Q: The target is a Sel1 repeat family protein from a methanotrophic gill symbiont of Bathymodiolus platifrons, possibly just one domain, with the sequence: MRAVDISLGEQGRAGVVQDTKEPWPLLRKAAEQGHASAQYNLGLMYANGQGIPQDYVMAHKYFNIAASSGVKKANKNRDSVATLMTASQIEKAQNLASEWMRTHAENQ

The starting binder is a nanobody, numbered sequentially along its chain: QVQLQESGGGLVQAGGSLRLSCAASGSISGILLMGWYRQAPGKEREFVAAILSLDGIIYADSVKGRFTISRDNAKNTVYLQMNSLKPEDTAVYYCAVIRILGGPKRYWGQGTQVTVSS

How does it sit?

A: All structures and outcomes here are computed predictions, not laboratory measurements. The binder's CDR2 lies against the target's helices, with Leu52, Ser53, Leu54 and Ile58 covering target Pro23, Leu26, Leu27, Tyr40, Asn41 and Val71. CDR1 and CDR3 gather around target Trp24, Leu44, Asn48 and Gln50. The framework holds the target's loop from Thr20 to Glu22, and binder Arg106 forms a salt bridge with Glu22. This design is the first reference, against which binder substitutions are compared.

Q: What does L54K+P104L do?

A: Predicted binding is greatly reduced. In the reference, binder Leu54 rests against target Tyr40 and Val71, and Pro104 against Asn48 and Gln50. Lysine brings charge to a largely nonpolar contact and leucine frees the CDR3 backbone, but the variant cannot be placed reliably, so its contacts are unknown.

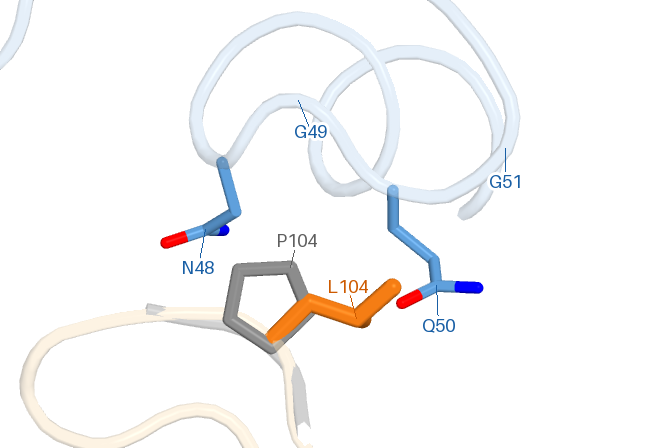
P104L overlaid on the reference pose near Asn48 and Gln50, with the old side chain gray, the new one orange and target residues blue. In every panel, a dashed line is a polar contact in that particular model; only those that persist from model to model count as bonds in the text.

Q: And L52V+P104N?

A: The modelled interaction gets much weaker. Binder Leu52 normally reaches target Leu27 and Asn41, and valine may be too short. With no dependable pose, that cannot be separated from losing the proline.

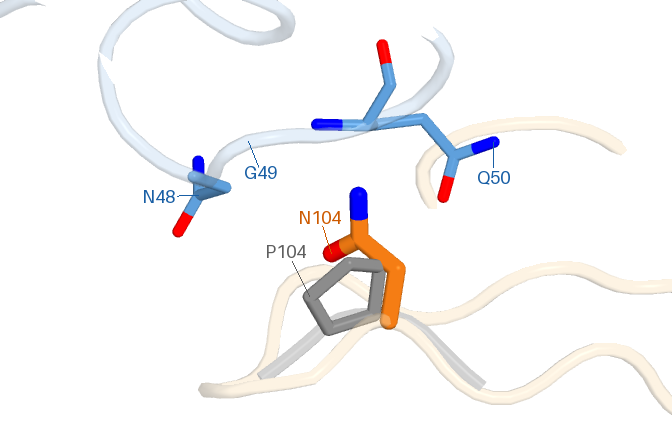
P104N overlaid on the reference pose near target Asn48, Gly49 and Gln50.

Q: What about L52A+Y59W?

A: Predicted binding falls sharply, and the pose is uncertain. Alanine removes most of binder Leu52's nonpolar surface, while tryptophan enlarges a residue that only grazes target Leu26. Either could matter.

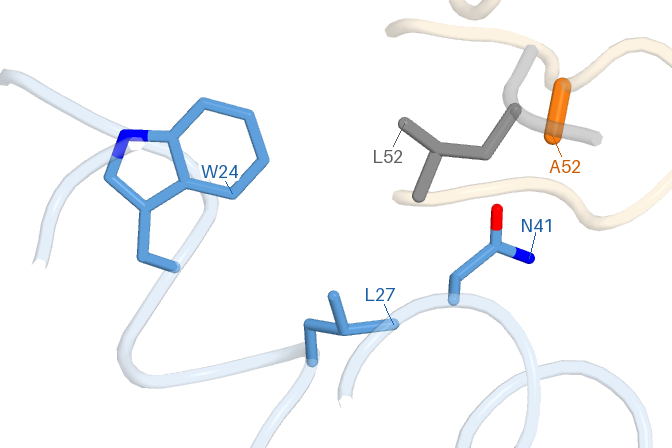
L52A overlaid on the reference pose near target Trp24, Leu27 and Asn41.

Q: How does S53Q+I58L fare?

A: The modelled interaction gets stronger, making this the reference. Binder Gln53 keeps serine's contact with target Tyr40 and backbone hydrogen bond to Asn41, and its extra length reaches Leu44. Binder Leu58 stays on target Leu26 and Leu27 but leaves Pro23. Neither substitution can be credited alone.

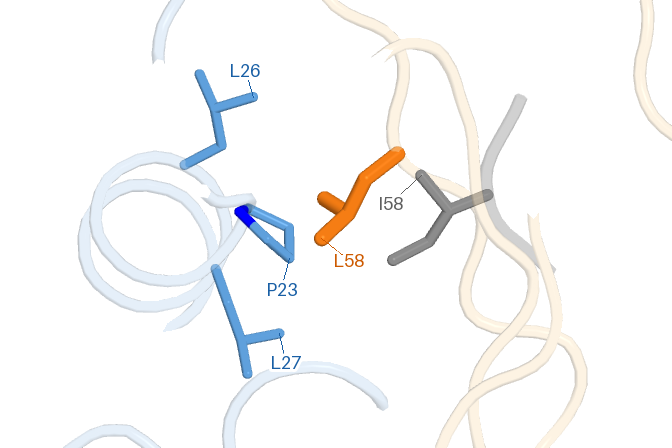
I58L beside target Pro23, Leu26 and Leu27.

Q: What comes of I98D+I100L?

A: Predicted binding is improved, and both are carried forward. In CDR3, binder Asp98 gives up isoleucine's contact with target Trp24 but hydrogen-bonds to Gln50, whose amide plausibly suits a polar partner. Binder Leu100 touches target Asn48, as isoleucine did.

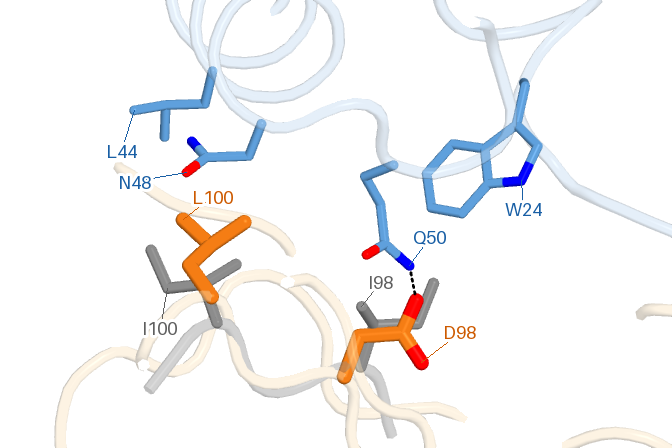
I98D and I100L with target Trp24, Leu44, Asn48 and Gln50.

Q: What happens with L32Q+G56S?

A: This becomes the reference, as the modelled interaction strengthens. In CDR1, binder Gln32 trades leucine's packing against target Leu44 and Gln50 for hydrogen bonds to Asn41 and Gln50. Binder Ser56 bonds to target Ser37 and Asn41, where glycine made only glancing contacts. Both may help by pairing polar groups.

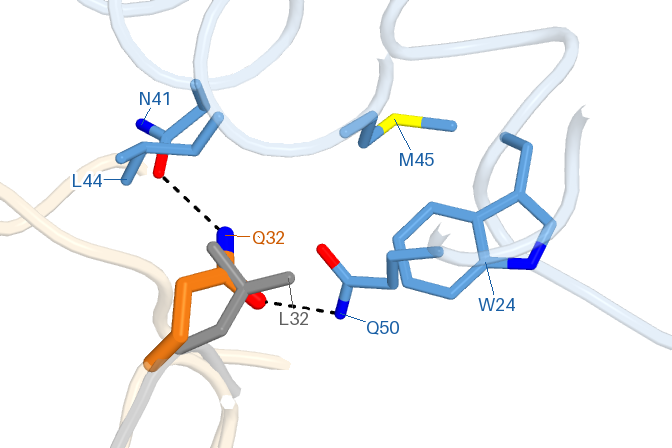
L32Q among target Trp24, Asn41, Leu44 and Gln50.

Q: And L33R+P104F?

A: Predicted binding is much reduced, with no trustworthy placement. Arginine replaces the binder leucine lying against target Trp24, and phenylalanine adds bulk near Asn48 and Gln50. Charge or crowding could be responsible.

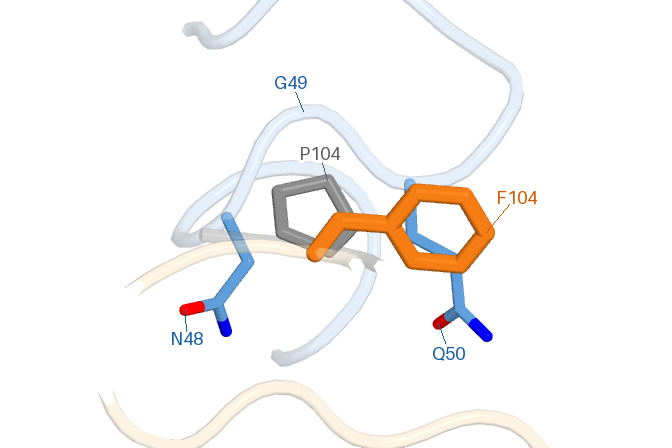
P104F overlaid on the reference pose near target Asn48, Gly49 and Gln50.

Q: What does Q53S+D98I do?

A: The modelled interaction gets weaker, so the reference stands. Binder Ser53 no longer reaches target Leu44. Binder Ile98 regains Trp24 but cannot make aspartate's hydrogen bond to Gln50, and binder Leu100 shifts from Gln50 to Leu44. The extra nonpolar contacts apparently fail to compensate.

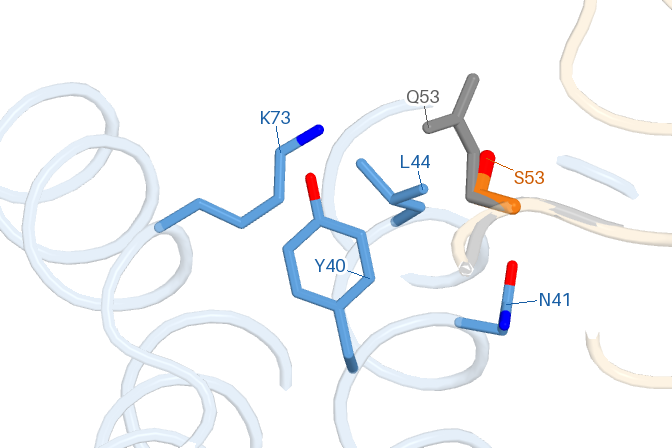
Q53S beside target Tyr40, Asn41 and Leu44.

Q: How about L52S+I57V?

A: Predicted binding drops steeply, leaving the pose unresolved. Binder Ile57 touches target Ala3 and pairs its backbone with Val4 and Ile6, which valine could also do. Putting a small polar serine against target Leu27 seems the likelier problem.

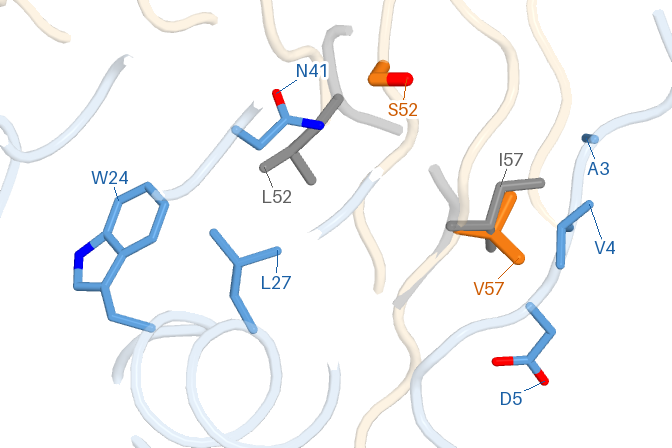
I57V and L52S overlaid on the reference pose near target Ala3, Val4, Leu27 and Asn41.

Q: What comes of Q32N+L54E?

A: Predicted binding is essentially unchanged, and neither is kept. The shorter binder Asn32 holds target Gln50 but loses Asn41. Binder Glu54 retains leucine's contacts with target Ser37, Tyr40 and Val71 and adds a salt bridge to Lys73. Loss and gain may cancel.

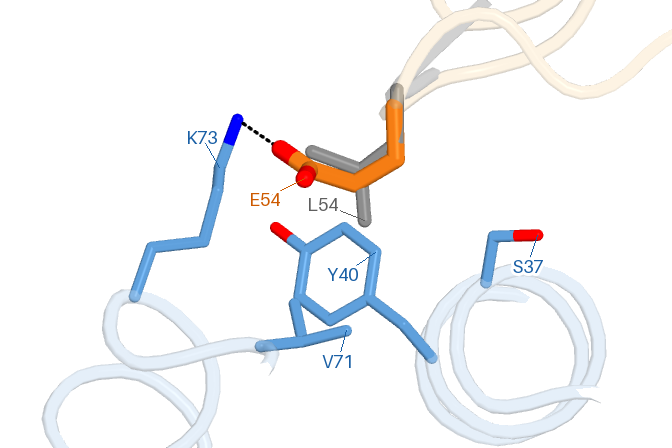
L54E with target Ser37, Tyr40, Val71 and Lys73.

Q: And Q32N+I57A?

A: The modelled interaction stays about level, so the reference remains. Binder Asn32 and Ser56 both lack the bonds to target Asn41 seen in the reference. Binder Ala57 preserves the Ala3 contact and backbone pairing with target Val4 and Ile6, suggesting that a large side chain is unnecessary there.

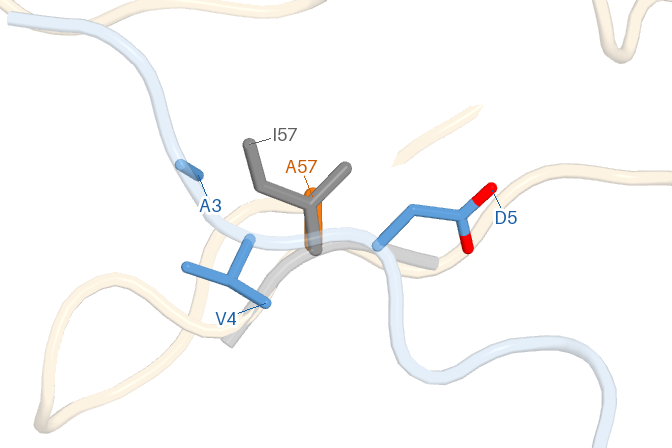
I57A beside target Ala3, Val4 and Asp5.

Q: What about L54K+I57A+R106D?

A: Predicted binding is greatly reduced, and no pose is convincing. Since I57A was just tolerated, suspicion falls on the charges. Binder Asp106 would face target Glu22 in place of a salt bridge, and binder Lys54 would lie near target Lys73.

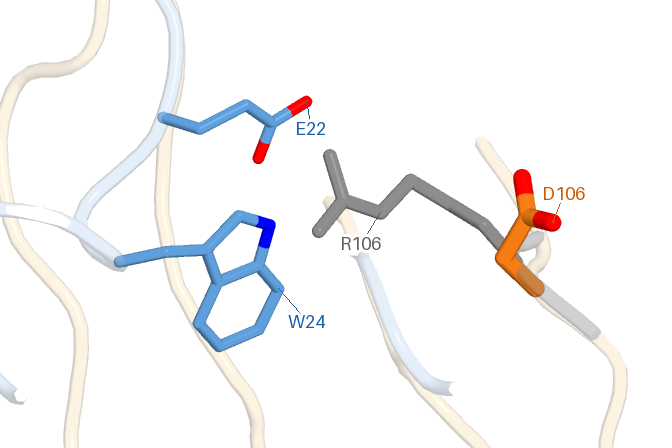
R106D overlaid on the reference pose near target Glu22 and Trp24.

Q: How does Q53S+S56E+P104S fare?

A: The modelled interaction gets stronger, and all three enter the reference. Binder Ser104 keeps proline's contact with target Gln50 and gains a backbone hydrogen bond with Asn48, as does neighbouring Gly103, perhaps because the loop is freer. Binder Glu56 keeps the bond to target Ser37, loses Asn41 and touches Ala38. The gain comes despite binder Ser53 leaving target Leu44 and CDR2 losing contacts with Ala3 and Val4.

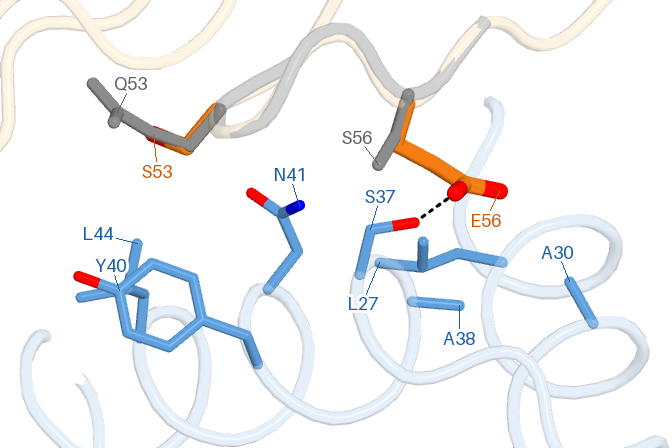
S56E and Q53S with target Ser37, Ala38, Tyr40, Asn41 and Leu44.

Q: What does L33I+L52K+L101T do?

A: Predicted binding is far lower, and the arrangement is unclear. Isoleucine reshapes the binder's contact with target Trp24, and threonine alters a residue that just brushes Asn48. Lysine against target Leu27 looks the harshest change, though it is not isolated.

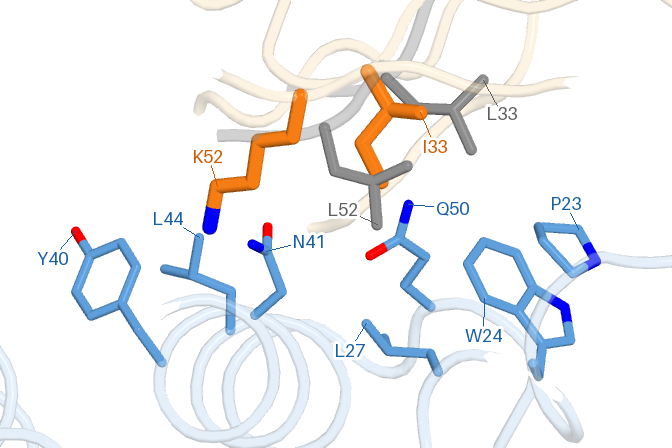
L33I and L52K overlaid on the reference pose near target Trp24, Leu27 and Asn41.

Q: And E56K+R106E?

A: The modelled interaction weakens greatly, without a reliable pose. Both reverse a binder charge: Lys56 replaces the hydrogen-bond acceptor for target Ser37, and Glu106 would be expected to repel target Glu22.

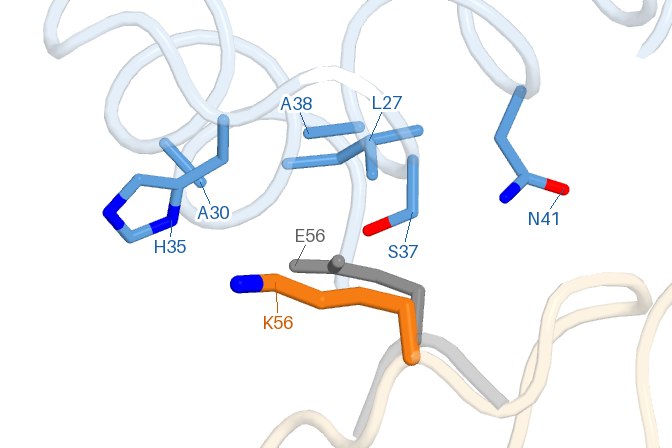
E56K overlaid on the reference pose near target His35, Ser37 and Ala38.

Q: What happens with L54S+S104A?

A: Predicted binding is reduced. Binder Ser54 keeps target Ser37 and hydrogen-bonds to Lys73, but abandons Tyr40 and Val71. Binder Ala104 still touches target Gln50, yet both CDR3 backbone bonds to Asn48 disappear. Either loss could account for it.

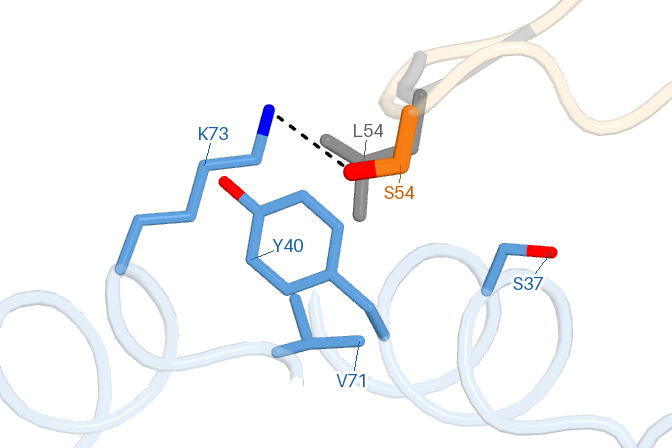
L54S with target Ser37, Tyr40, Val71 and Lys73.

Q: How about L52I+L58G?

A: The modelled interaction gets far weaker, and the binder's position is doubtful. Glycine removes the binder side chain covering target Pro23, Leu26 and Leu27, while isoleucine moves the branch of Leu52 next to that same patch.

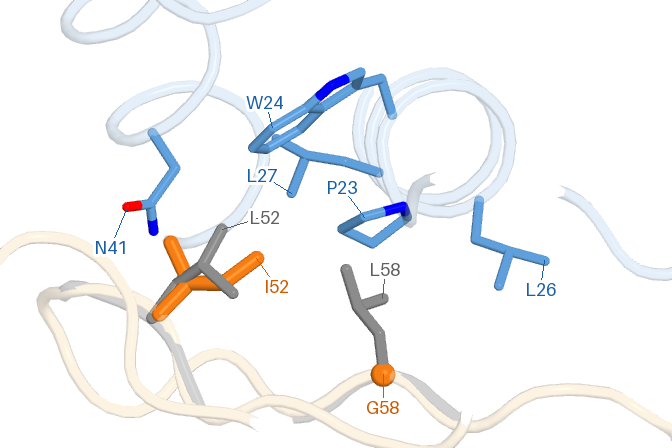
L52I and L58G overlaid on the reference pose near target Pro23, Leu26, Leu27 and Asn41.

Q: What comes of L54S+S104P?

A: Predicted binding is greatly reduced. Binder Ser54 now touches target Tyr40 and bonds to Asn41, leaving Ser37 and Val71, while binder Gln32 loses its own bond to Asn41. Binder Pro104 meets target Gly49 and Gln50 but lacks the backbone bond to Asn48. Alongside Ser54, proline thus fares worse than alanine, possibly through rigidity.

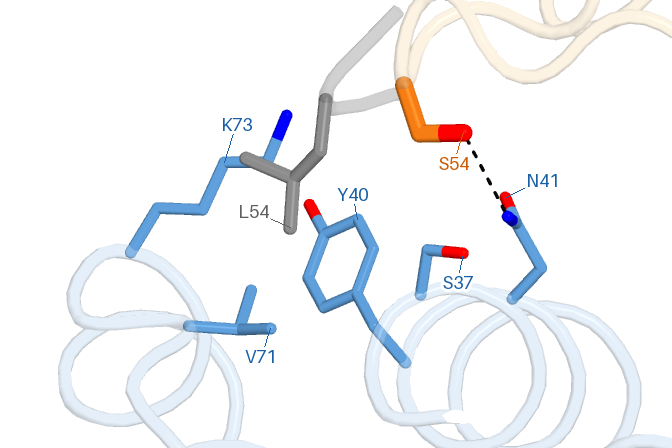
L54S with target Ser37, Tyr40, Asn41 and Val71.

Q: And L54S+L58F?

A: The modelled interaction becomes much weaker, with no credible pose. Serine again removes binder Leu54's nonpolar surface, and phenylalanine may be too bulky against target Pro23, Leu26 and Leu27.

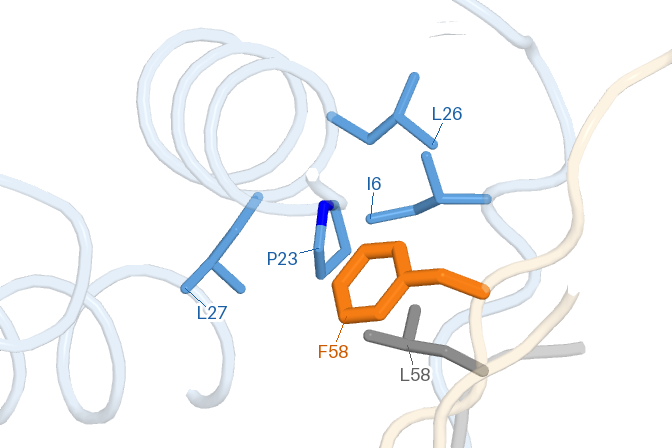
L58F overlaid on the reference pose near target Ile6, Pro23, Leu26 and Leu27.

Q: Which design is best overall?

A: The reference from the Q53S+S56E+P104S trial, whose interface is confidently modelled and whose predicted binding is greatly improved over the start. It carries L32Q+G56E+I58L+I98D+I100L+P104S, and its sequence is: QVQLQESGGGLVQAGGSLRLSCAASGSISGIQLMGWYRQAPGKEREFVAAILSLDEILYADSVKGRFTISRDNAKNTVYLQMNSLKPEDTAVYYCAVDRLLGGSKRYWGQGTQVTVSS

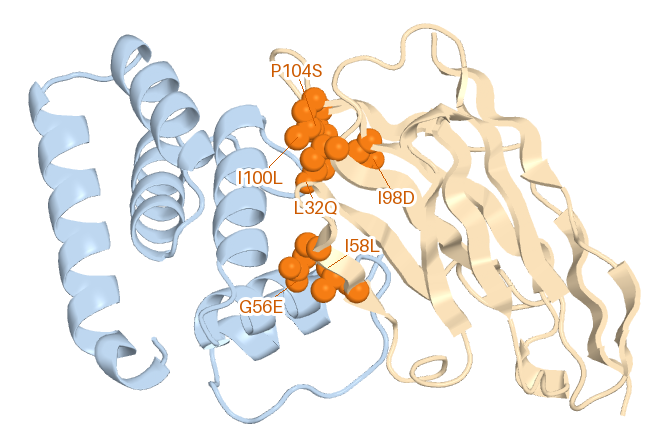
The final complex, target pale blue and binder pale orange, with side chains that differ from the start as orange spheres.

Q: What does this target want from a binder?

A: The predictions favor a nonpolar core with polar partners around it, though substitutions always came in groups, so individual roles are inferred. The core is binder Leu52 and Leu58 over target Leu27 and its neighbours, with Leu33 on Trp24. Binder position 54 suits a side chain that covers Tyr40 and Val71, either leucine or glutamate, which also reaches Lys73.

Around these, the predictions favor binder Gln32 and Asp98 bonding to target Gln50, glutamate or serine at 56 for Ser37, and Ser104 with backbone bonds to Asn48. Binder Arg106 and framework Tyr37, Glu44 and Phe47 hold the target loop around Lys21 and Glu22.

They argue against replacing binder Leu52, glycine or phenylalanine at 58, lysine or serine at 54, large nonpolar residues at 104, and an acid at 106.